# Side-chain replacements in a minibinder against glutaredoxin

The target is glutaredoxin from Ornithinimicrobiaceae.

Target sequence: MPRATLLTTTACHLCEDAHQELSRRAGCGELSLEVVAVESDEGRALVATHRPAMFPLVLLDGRPLGHGRLSRRRLDAALRSGKVR

Starting minibinder: SIKEEAKERLRKLMKEFLRLVAKGDASFDEFMRLVRAVQRALEEYAKFGDNPEVIATLRENLNIVGTGDYSKEDVDFLQSAIKARIFILEAE

Predicted starting complex, target first:
């Protein structure tokens, strides 16, 4: 199952939107979701590694999917790629 | 150093932008003066060549709002970009 990581901060409308969509997908069994606050030790390490231009940052299996507004199209494409048998 | 002074000026203005938006009662003129001050500080810092892709993203969002013809979503994008940049600058 693909693992999504949502790097998020407070007072962030785009972060709330991404969280809602990723939670919906996790509830449907399409992915597992880990939410990481930017202020945490793990969050700071992710910022140092990926240096995102905006929040939120979304990783899928540790690889950057994107930052800012979550693209459902890009997410769907990445989930299809992960279904190689 | 001149680079550190430019970085500190940019950081301070970006934090002021976030405070002004959070308070939510600034006049259009007051808001636009601060947006343009942030733009000027960004370009001074940008001369040092650090993080050009991140700087370009922040510049683009500032320019959209700097037209004076912007949506609430445009401000949300700018806020998000500014928060990310402040967090990175403070970790340096």
């Amino acid at each position: 199952m693909p693992r999504a990581t949502l790097l998020t901060t407070t007072a962030c409308h785009l972060c709330e939107d991404a969280h809602q969509e990723l939670s919906r997908r996790a509830g449907c069994g399409e992915l597992s979701l880990e939410v990481v606050a930017v202020e945490s030790d793990e969050g700071r390490a992710l910022v140092a590694t990926h240096r995102p231009a905006m929040f939120p940052l979304v990783l899928l299996d540790g690889r950057p999917l994107g930052h800012g507004r979550l693209s459902r199209r890009r997410l769907d494409a990445a989930l299809r790629s992960g279904k190689v048998r | 150093s001149i680079k550190e002074e430019a970085k500190e000026r940019l950081r301070k203005l970006m934090k002021e932008f976030l405070r002004l938006v959070a308070k939510g009662d600034a006049s259009f003129d007051e808001f636009m003066r601060l947006v343009r001050a942030v733009q000027r500080a960004l370009e001074e810092y940008a001369k040092f060549g650090d993080n050009p892709e991140v700087i370009a993203t922040l510049r683009e969002n500032l320019n959209i709002v700097g037209t004076g013809d912007y949506s609430k979503e445009d401000v949300d994008f700018l806020q998000s970009a500014i928060k990310a940049r402040i967090f990175i600058l403070e970790a340096e």

Every structure and binding outcome here comes from prediction, not from measurement.

## Variant 1: E73Y+D76G+S80G

All three replacements fall on binder helix 4. Glu73 forms a salt bridge with target Arg69, Asp76 grazes target His13, and Ser80 hydrogen-bonds to the target backbone at Phe55.

The variant is expected to reduce affinity sharply, so the starting design remains the incumbent. No reliable pose emerges. Two glycines may destabilize the helix, and tyrosine cannot maintain a salt bridge.

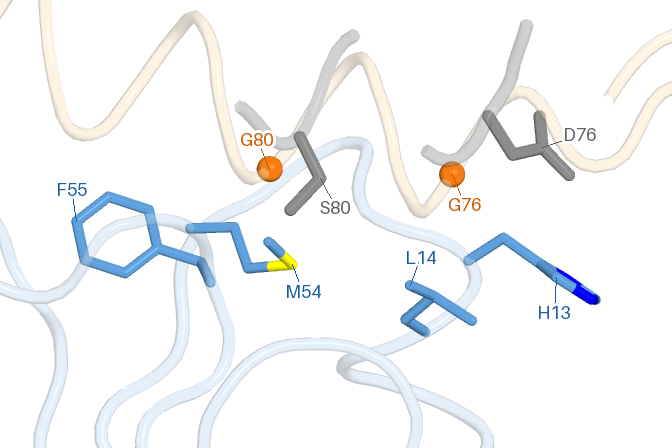
S80G and D76G near target His13, Met54 and Phe55, with old side chains gray, new ones orange and target residues blue. Dashes in these pictures mark polar contacts in a single prediction; some don't hold up in repeat predictions, and the text doesn't count them.

## Variant 2: N61K+F77E+E92D

Asn61, on binder helix 3, only brushes target Met54. Phe77, on helix 4, lies against target Leu14, Met54 and Arg69, while the terminal Glu92 pairs with target Arg51.

This combination is expected to enhance affinity greatly and becomes the incumbent. Lys61 and Glu77 both rest on Met54, Asp92 keeps the Arg51 pairing, and Glu77 takes over the Arg69 salt bridge from binder Glu73. Extra packing around the methionine and an acid near the arginine are plausible gains, though neither is tested alone.

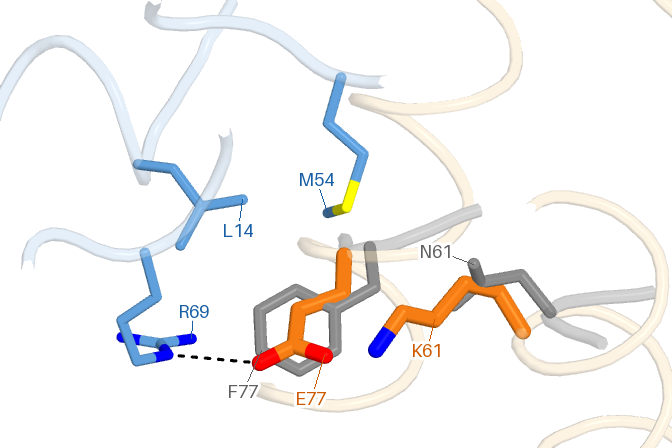
F77E and N61K beside target Leu14, Met54 and Arg69.

## Variant 3: S80F+F87Q+I88D

On helix 4, Ser80 bonds to the backbone of target Phe55. Phe87 covers target Val38, Arg44, Val47 and Phe55, and Ile88 leans on target Val47 and Arg51.

A large reduction in affinity is expected, and the incumbent stays. The binder cannot be placed with confidence. Possibly phenylalanine crowds position 80 while the two polar replacements suit a largely hydrophobic patch poorly.

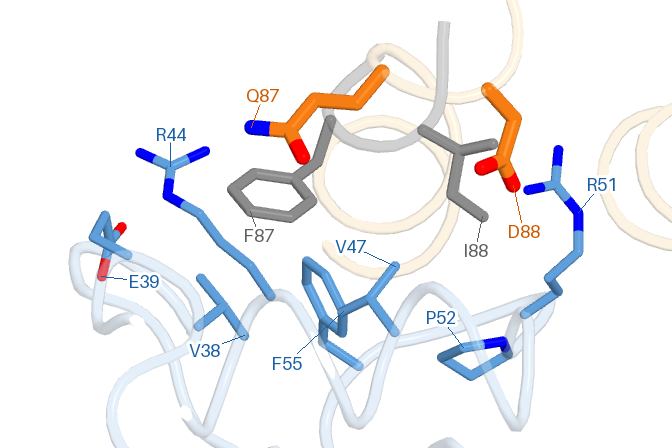
F87Q and I88D laid onto the incumbent's pose, near target Val38, Val47, Arg51 and Phe55.

## Variant 4: F87A

This replacement removes the helix 4 ring that contacts target Val38, Arg44, Val47 and Phe55.

It is expected to enhance affinity and is carried forward. Ala87 touches only Val47 and Phe55, and binder Ile88 loses its contact with Val47. The shrinking contacts do not explain the gain, but a small side chain may let the helix settle more comfortably against the target.

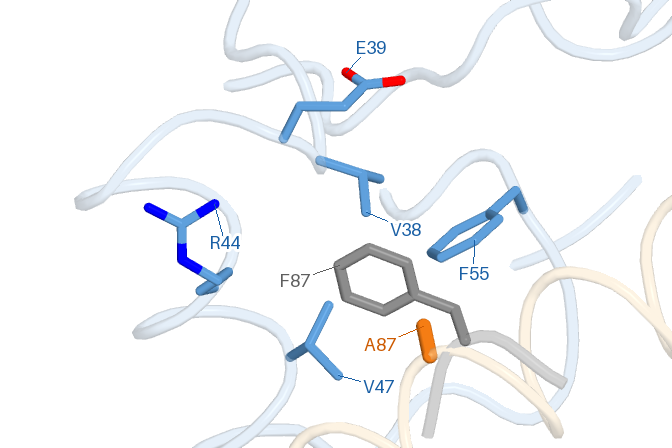
F87A facing target Val38, Arg44, Val47 and Phe55.

## Variant 5: A37E+R40S+A91V

Ala37 and Arg40 sit on binder helix 2, and Ala91 near the end of helix 4. None holds a steady contact with the target.

Enhanced affinity is expected, and all three join the incumbent. Glu37 and Ser40 remain out of contact, whereas Val91 reaches target Arg44, Val47 and Ala48. Its branched side chain, covering a stretch of target helix that alanine misses, is the likeliest contributor, although the other replacements may matter too.

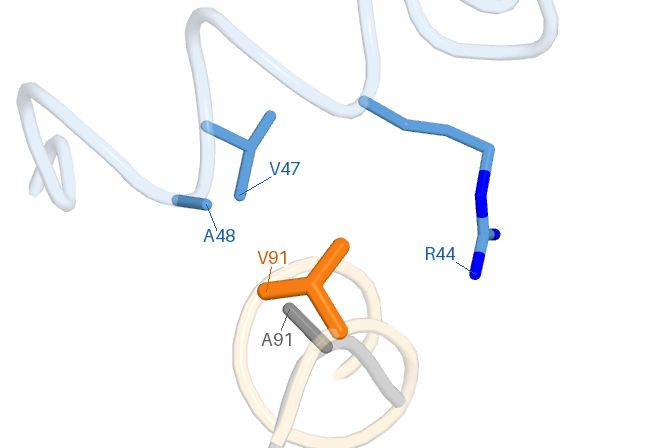
A91V beside target Arg44, Val47 and Ala48.

## Variant 6: E30Q

Glu30, on binder helix 2, has no lasting target contact, and the replacement removes its charge.

Predicted affinity is essentially unchanged, so the incumbent keeps its glutamate. Gln30 also finds no partner, which suggests that this charge matters little to the interface.

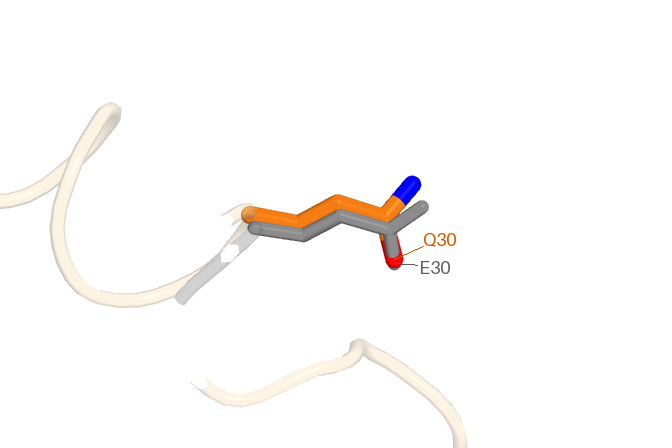
E30Q, with no target residue close enough to draw.

## Variant 7: K72H+E73Y+K83T

Early in helix 4, Lys72 skims target His13 and Glu73 skims target Arg69. Further along, Lys83 hydrogen-bonds to the backbone of target Thr10 and lies against target Ala11 and Phe55.

The set is expected to reduce affinity and is dropped. His72 and Tyr73 make no steady contact, and Thr83 retains only Phe55. Binder Gln79 gains a bond to the Ala11 backbone, but binder Glu77 loses its Arg69 salt bridge. Threonine is probably too short to do the lysine's job at Thr10.

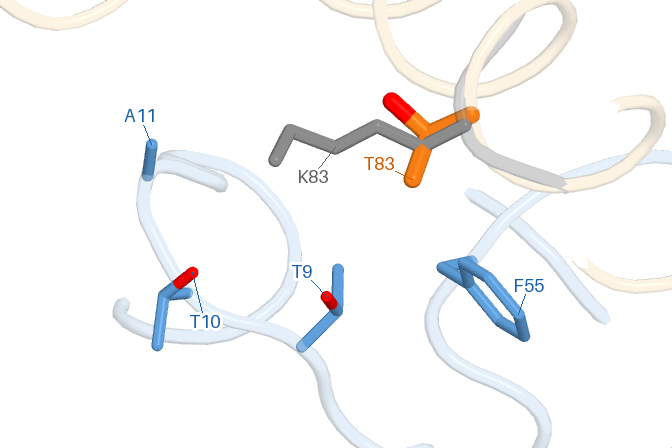
K83T near target Thr9, Thr10, Ala11 and Phe55.

## Variant 8: N51H+E77R+K83E

Asn51, in a binder loop, hydrogen-bonds to target Arg51. Glu77 touches target Leu14 and Met54 and pairs with target Arg69, while Lys83 engages target Thr10, Ala11 and Phe55.

These replacements are expected to reduce affinity greatly, and none is kept. His51 and Arg77 lose steady contact, and Glu83 merely grazes target Thr9, Ala11 and Cys12. Both charge reversals look unsuitable: Arg77 would repel Arg69, and glutamate cannot donate a hydrogen bond to a backbone carbonyl as lysine can.

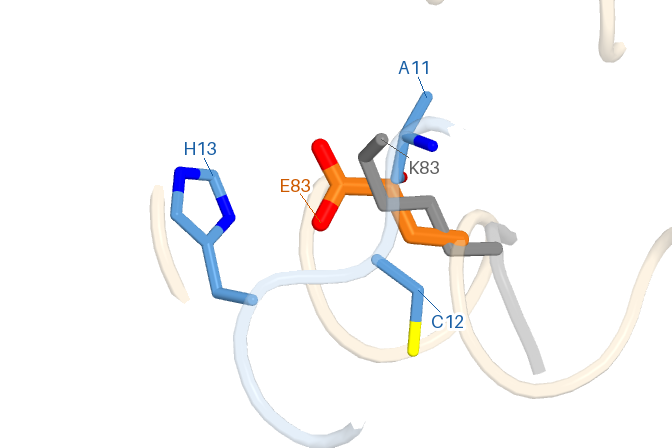
K83E near target Ala11, Cys12 and His13, with the old binder laid onto the new pose.

## Variant 9: R9N+T67S+R85L

Arg9, Thr67 and Arg85 lie on binder helices 1, 3 and 4, respectively. None steadily touches the target in the incumbent.

The variant is expected to enhance affinity and becomes the new incumbent. The new side chains make no steady target contact either, although binder Ala84 now meets target Ala53. The cause seems indirect. Arg85 lies near target Arg51 in the starting design, so shedding positive charge may ease repulsion, but the contacts do not settle the matter.

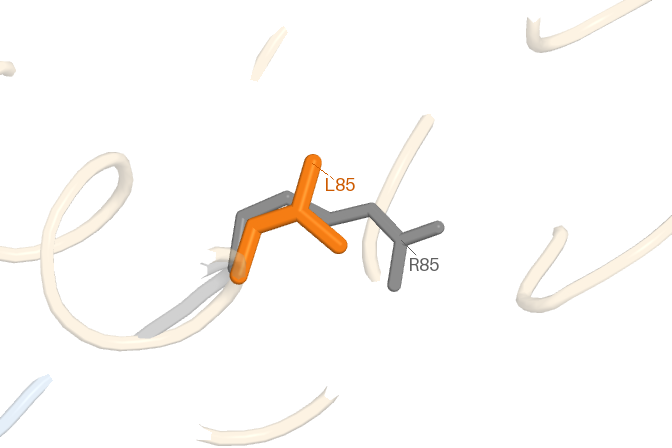
R85L, with no target residue near enough to be shown.

## Variant 10: E77F+K83I+I88M

Along helix 4, Glu77 rests on target Met54 and Ile88 on target Arg51. Lys83 bonds to target Thr10 and touches target Phe55.

Reduced affinity is expected, leaving the incumbent in place. On the target, Phe77 adds Leu14, Ile83 adds Thr9 and Cys12, and Met88 adds Val47. Binder Gln79 and Ser80 also gain bonds to the target backbone. However, the Thr10 bond disappears and binder Val54 leaves target Ala53, losses that the broader packing apparently does not repay.

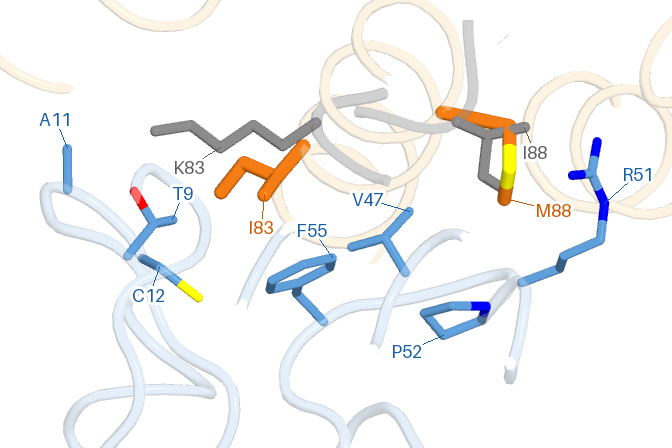
K83I and I88M with target Thr9, Cys12, Val47, Arg51 and Phe55.

## Variant 11: D76H+S80N+I88Q

Binder Asp76 lies against target His13, and Ile88 against target Arg51. Between them, Ser80 touches target Met54 and bonds to the backbone of target Phe55.

The variant is expected to reduce affinity steeply and is discarded. His76 scarcely reaches His13, and Asn80 keeps the Phe55 bond but loses Met54. Gln88 stays on Arg51 and adds bonds to the target backbone at Arg51 and Pro52. New hydrogen bonds may not offset lost packing, since polar groups must shed water to form them.

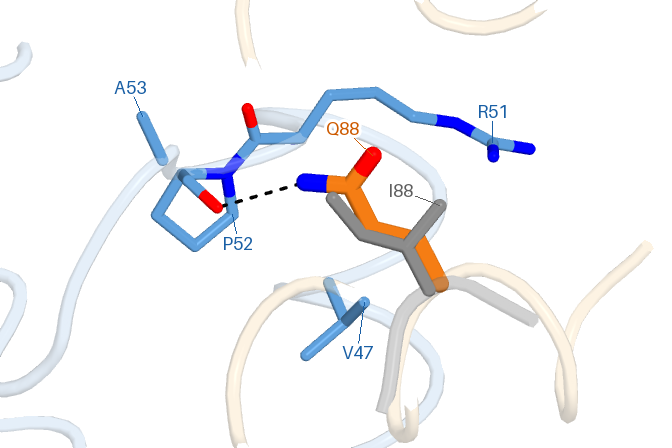
I88Q beside target Val47, Arg51, Pro52 and Ala53.

## Variant 12: D76N+S80A+A87L

On helix 4, Asp76 contacts target His13, Ser80 engages target Met54 and Phe55, and Ala87 sits against target Val47 and Phe55.

Affinity is expected to be much reduced, so the incumbent stands. Asn76 retains His13, and Ala80 keeps Met54 while bonding to Phe55 through its own backbone. Leu87 trades Val47 for target Val38, and binder Glu90 pairs with target Arg44. The contacts hardly explain so large a drop; the missing serine hydroxyl and the bulk at 87 are candidates.

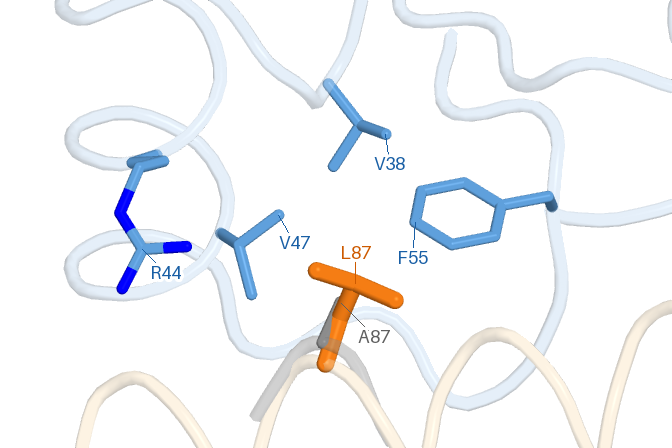
A87L among target Val38, Arg44, Val47 and Phe55.

## Variant 13: D76N+E77Q+S80R

Binder Asp76 touches target His13, while Glu77 and Ser80 share target Met54. Ser80 also bonds to the target backbone at Phe55.

Together the replacements are expected to reduce affinity severely, and they are set aside. Asn76 loses His13, Gln77 only brushes Met54, and Arg80 spreads over target Cys12, Leu14 and Met54 without the backbone bond. Binder Thr57 loses Met54, and Val91 loses target Val47. Such scattered losses suggest that the long arginine shifts the binder, and the more positive charge may also hurt.

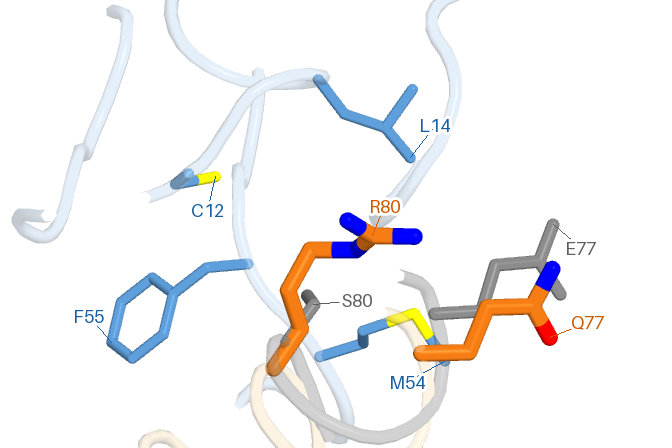
S80R and E77Q near target Cys12, Leu14, Met54 and Phe55.

## Variant 14: E77F+A81S+A87F

On helix 4, Glu77 contacts target Met54, Ala81 grazes target Ala53 and Met54, and Ala87 meets target Val47 and Phe55.

The expected effect is reduced affinity, and the incumbent is retained. Phe77 covers target Leu14, Met54 and Arg69, while Ser81 changes little. Phe87 reaches target Val38 and Glu39 but leaves Val47, and binder Thr57 loses Met54. The result fits the preference for alanine at 87 seen in variant 4, though the other replacements may contribute.

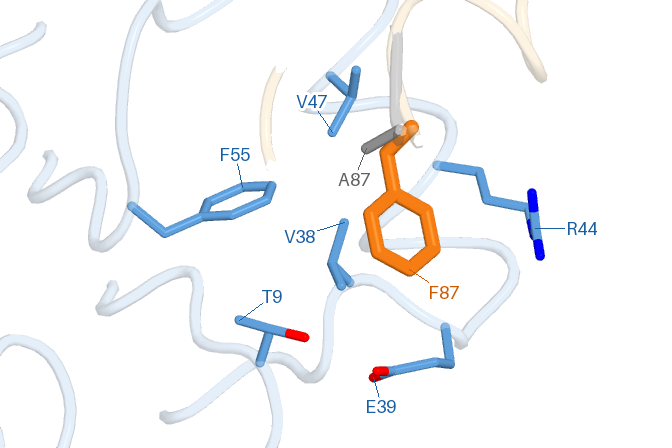
A87F with target Val38, Glu39, Val47 and Phe55.

## Variant 15: E73I+K83L+I88M

In the incumbent, Glu73 again forms the salt bridge with target Arg69. Lys83 bonds to target Thr10 and touches target Phe55, and Ile88 leans on target Arg51.

This variant is expected to reduce affinity and is not kept. Ile73 loses Arg69, which binder Asp74 picks up. Leu83 contacts target Thr9, Cys12 and Phe55, and Met88 spans target Val47, Arg51 and Pro52. Binder Asp76 and Gln79 gain contacts, while Val91 loses target Ala48. As in variant 10, hydrophobic packing at 83 seems a poor substitute for the Thr10 bond.

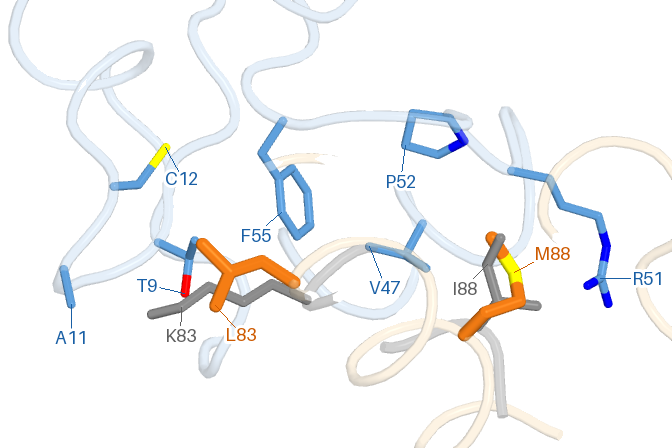
K83L and I88M near target Thr9, Cys12, Val47, Arg51 and Pro52.

## Variant 16: I88A

Ile88, late in helix 4, lies against target Arg51 and is shortened here to alanine.

The replacement is expected to reduce affinity, so isoleucine stays. Ala88 makes only glancing contact with target Val47 and Arg51, and binder Lys61 loses target Met54. Unlike neighboring position 87, this site appears to need nonpolar bulk, probably to cover the hydrocarbon part of the arginine.

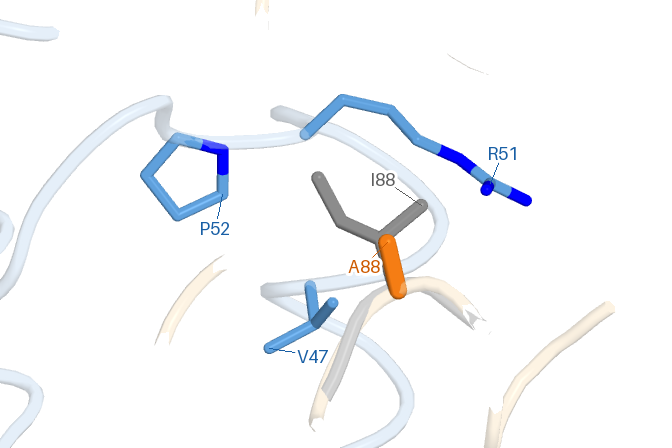
I88A beside target Val47, Arg51 and Pro52.

## Variant 17: E73L+S80D+A87D

Binder Glu73 pairs with target Arg69, Ser80 engages target Met54 and Phe55, and Ala87 rests on target Val47 and Phe55.

A sharp reduction in affinity is expected, and the incumbent holds. The prediction gives no trustworthy pose. Burying two carboxylates against mostly nonpolar residues is likely to be costly, and leucine cannot supply the charge that pairs with Arg69.

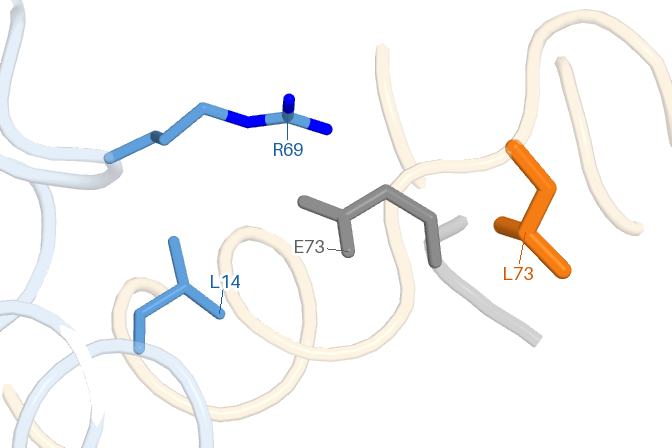
E73L laid onto the incumbent's pose, near target Leu14 and Arg69.

## Variant 18: E73D+S80P+A87F

The same helix 4 residues change: Glu73 at target Arg69, Ser80 at target Met54 and Phe55, and Ala87 at target Val47 and Phe55.

These replacements are expected to reduce affinity and are left behind. Asp73 loses the salt bridge, Pro80 keeps both partners with a backbone bond to Phe55, and Phe87 adds target Val38 and Glu39. Binder Glu90 pairs with target Arg44, but binder Thr57, Ala84 and Val91 each give up packing. Proline may distort the helix, and the ring may alter how it sits.

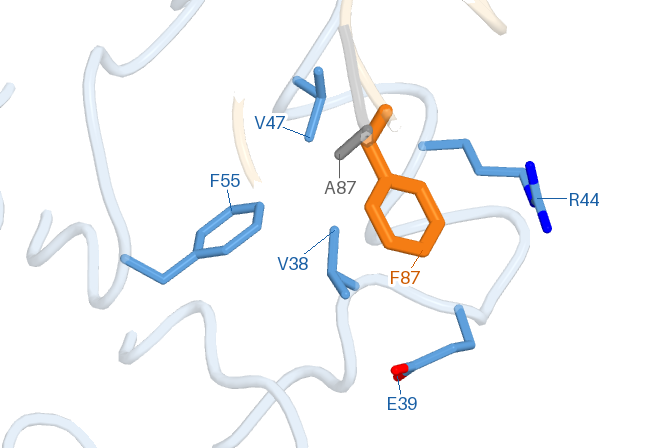
A87F facing target Val38, Glu39, Arg44, Val47 and Phe55.

## Variant 19: A81V+A87H+V91L

On helix 4, Ala81 skims target Ala53 and Met54, and Ala87 meets target Val47 and Phe55. Val91 covers target Arg44, Val47 and Ala48.

Enlarging all three is expected to reduce affinity greatly, so the incumbent remains. Val81 rests on Met54, His87 exchanges Val47 for target Val38, and Leu91 loses Arg44. Binder Lys61 and Ala84 lose Met54 and Ala53, respectively. This face of the helix probably lacks room for so much added volume.

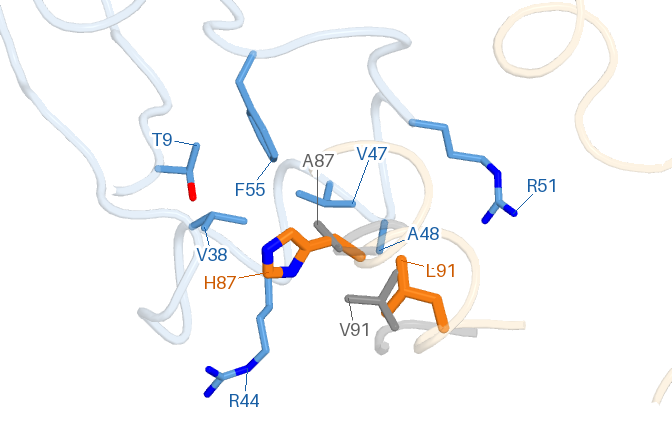
A87H and V91L with target Val38, Arg44, Val47, Ala48 and Phe55.

## The resulting design

The best design overall is variant 9, which carries R9N+A37E+R40S+N61K+T67S+F77E+R85L+F87A+A91V+E92D. Its interface is predicted with confidence, and the replacements together are expected to enhance affinity greatly over the start.

Final minibinder: SIKEEAKENLRKLMKEFLRLVAKGDASFDEFMRLVREVQSALEEYAKFGDNPEVIATLREKLNIVGSGDYSKEDVDELQSAIKALIAILEVD

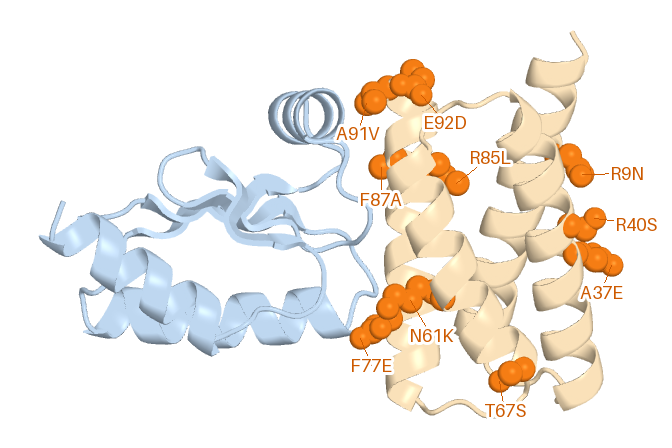
The final complex, with the target pale blue, the binder pale orange and side chains that differ from the start as orange spheres.

## What this target wants from a binder

The predictions favor binder helix 4 lying closely across target Ala53, Met54 and Phe55, supported by binder Val54, Thr57 and Lys61 from helix 3. At the center they favor small binder side chains: Ser80 bonding to the Phe55 backbone, with Ala84 and Ala87 packing nearby. Branched nonpolar residues suit the end of the helix, with Ile88 on target Arg51 and Val91 on target Arg44, Val47 and Ala48. Of these preferences, only those at 87 and 88 rest on single replacements.

Around this center, the predictions favor binder Lys83 reaching the backbone of target Thr10, Asp76 against target His13 and Glu77 on target Met54. Acids suit the target's arginines, with Glu73 at Arg69 and Asp92 at Arg51, where binder Asn51 adds a hydrogen bond.

They disfavor shrinking position 88 to alanine, as well as combinations that replace Ser80 or Lys83, enlarge position 87 or put a positive charge at 77. Extra contacts alone are a poor guide, since several variants touch more of the target yet are expected to bind it less well.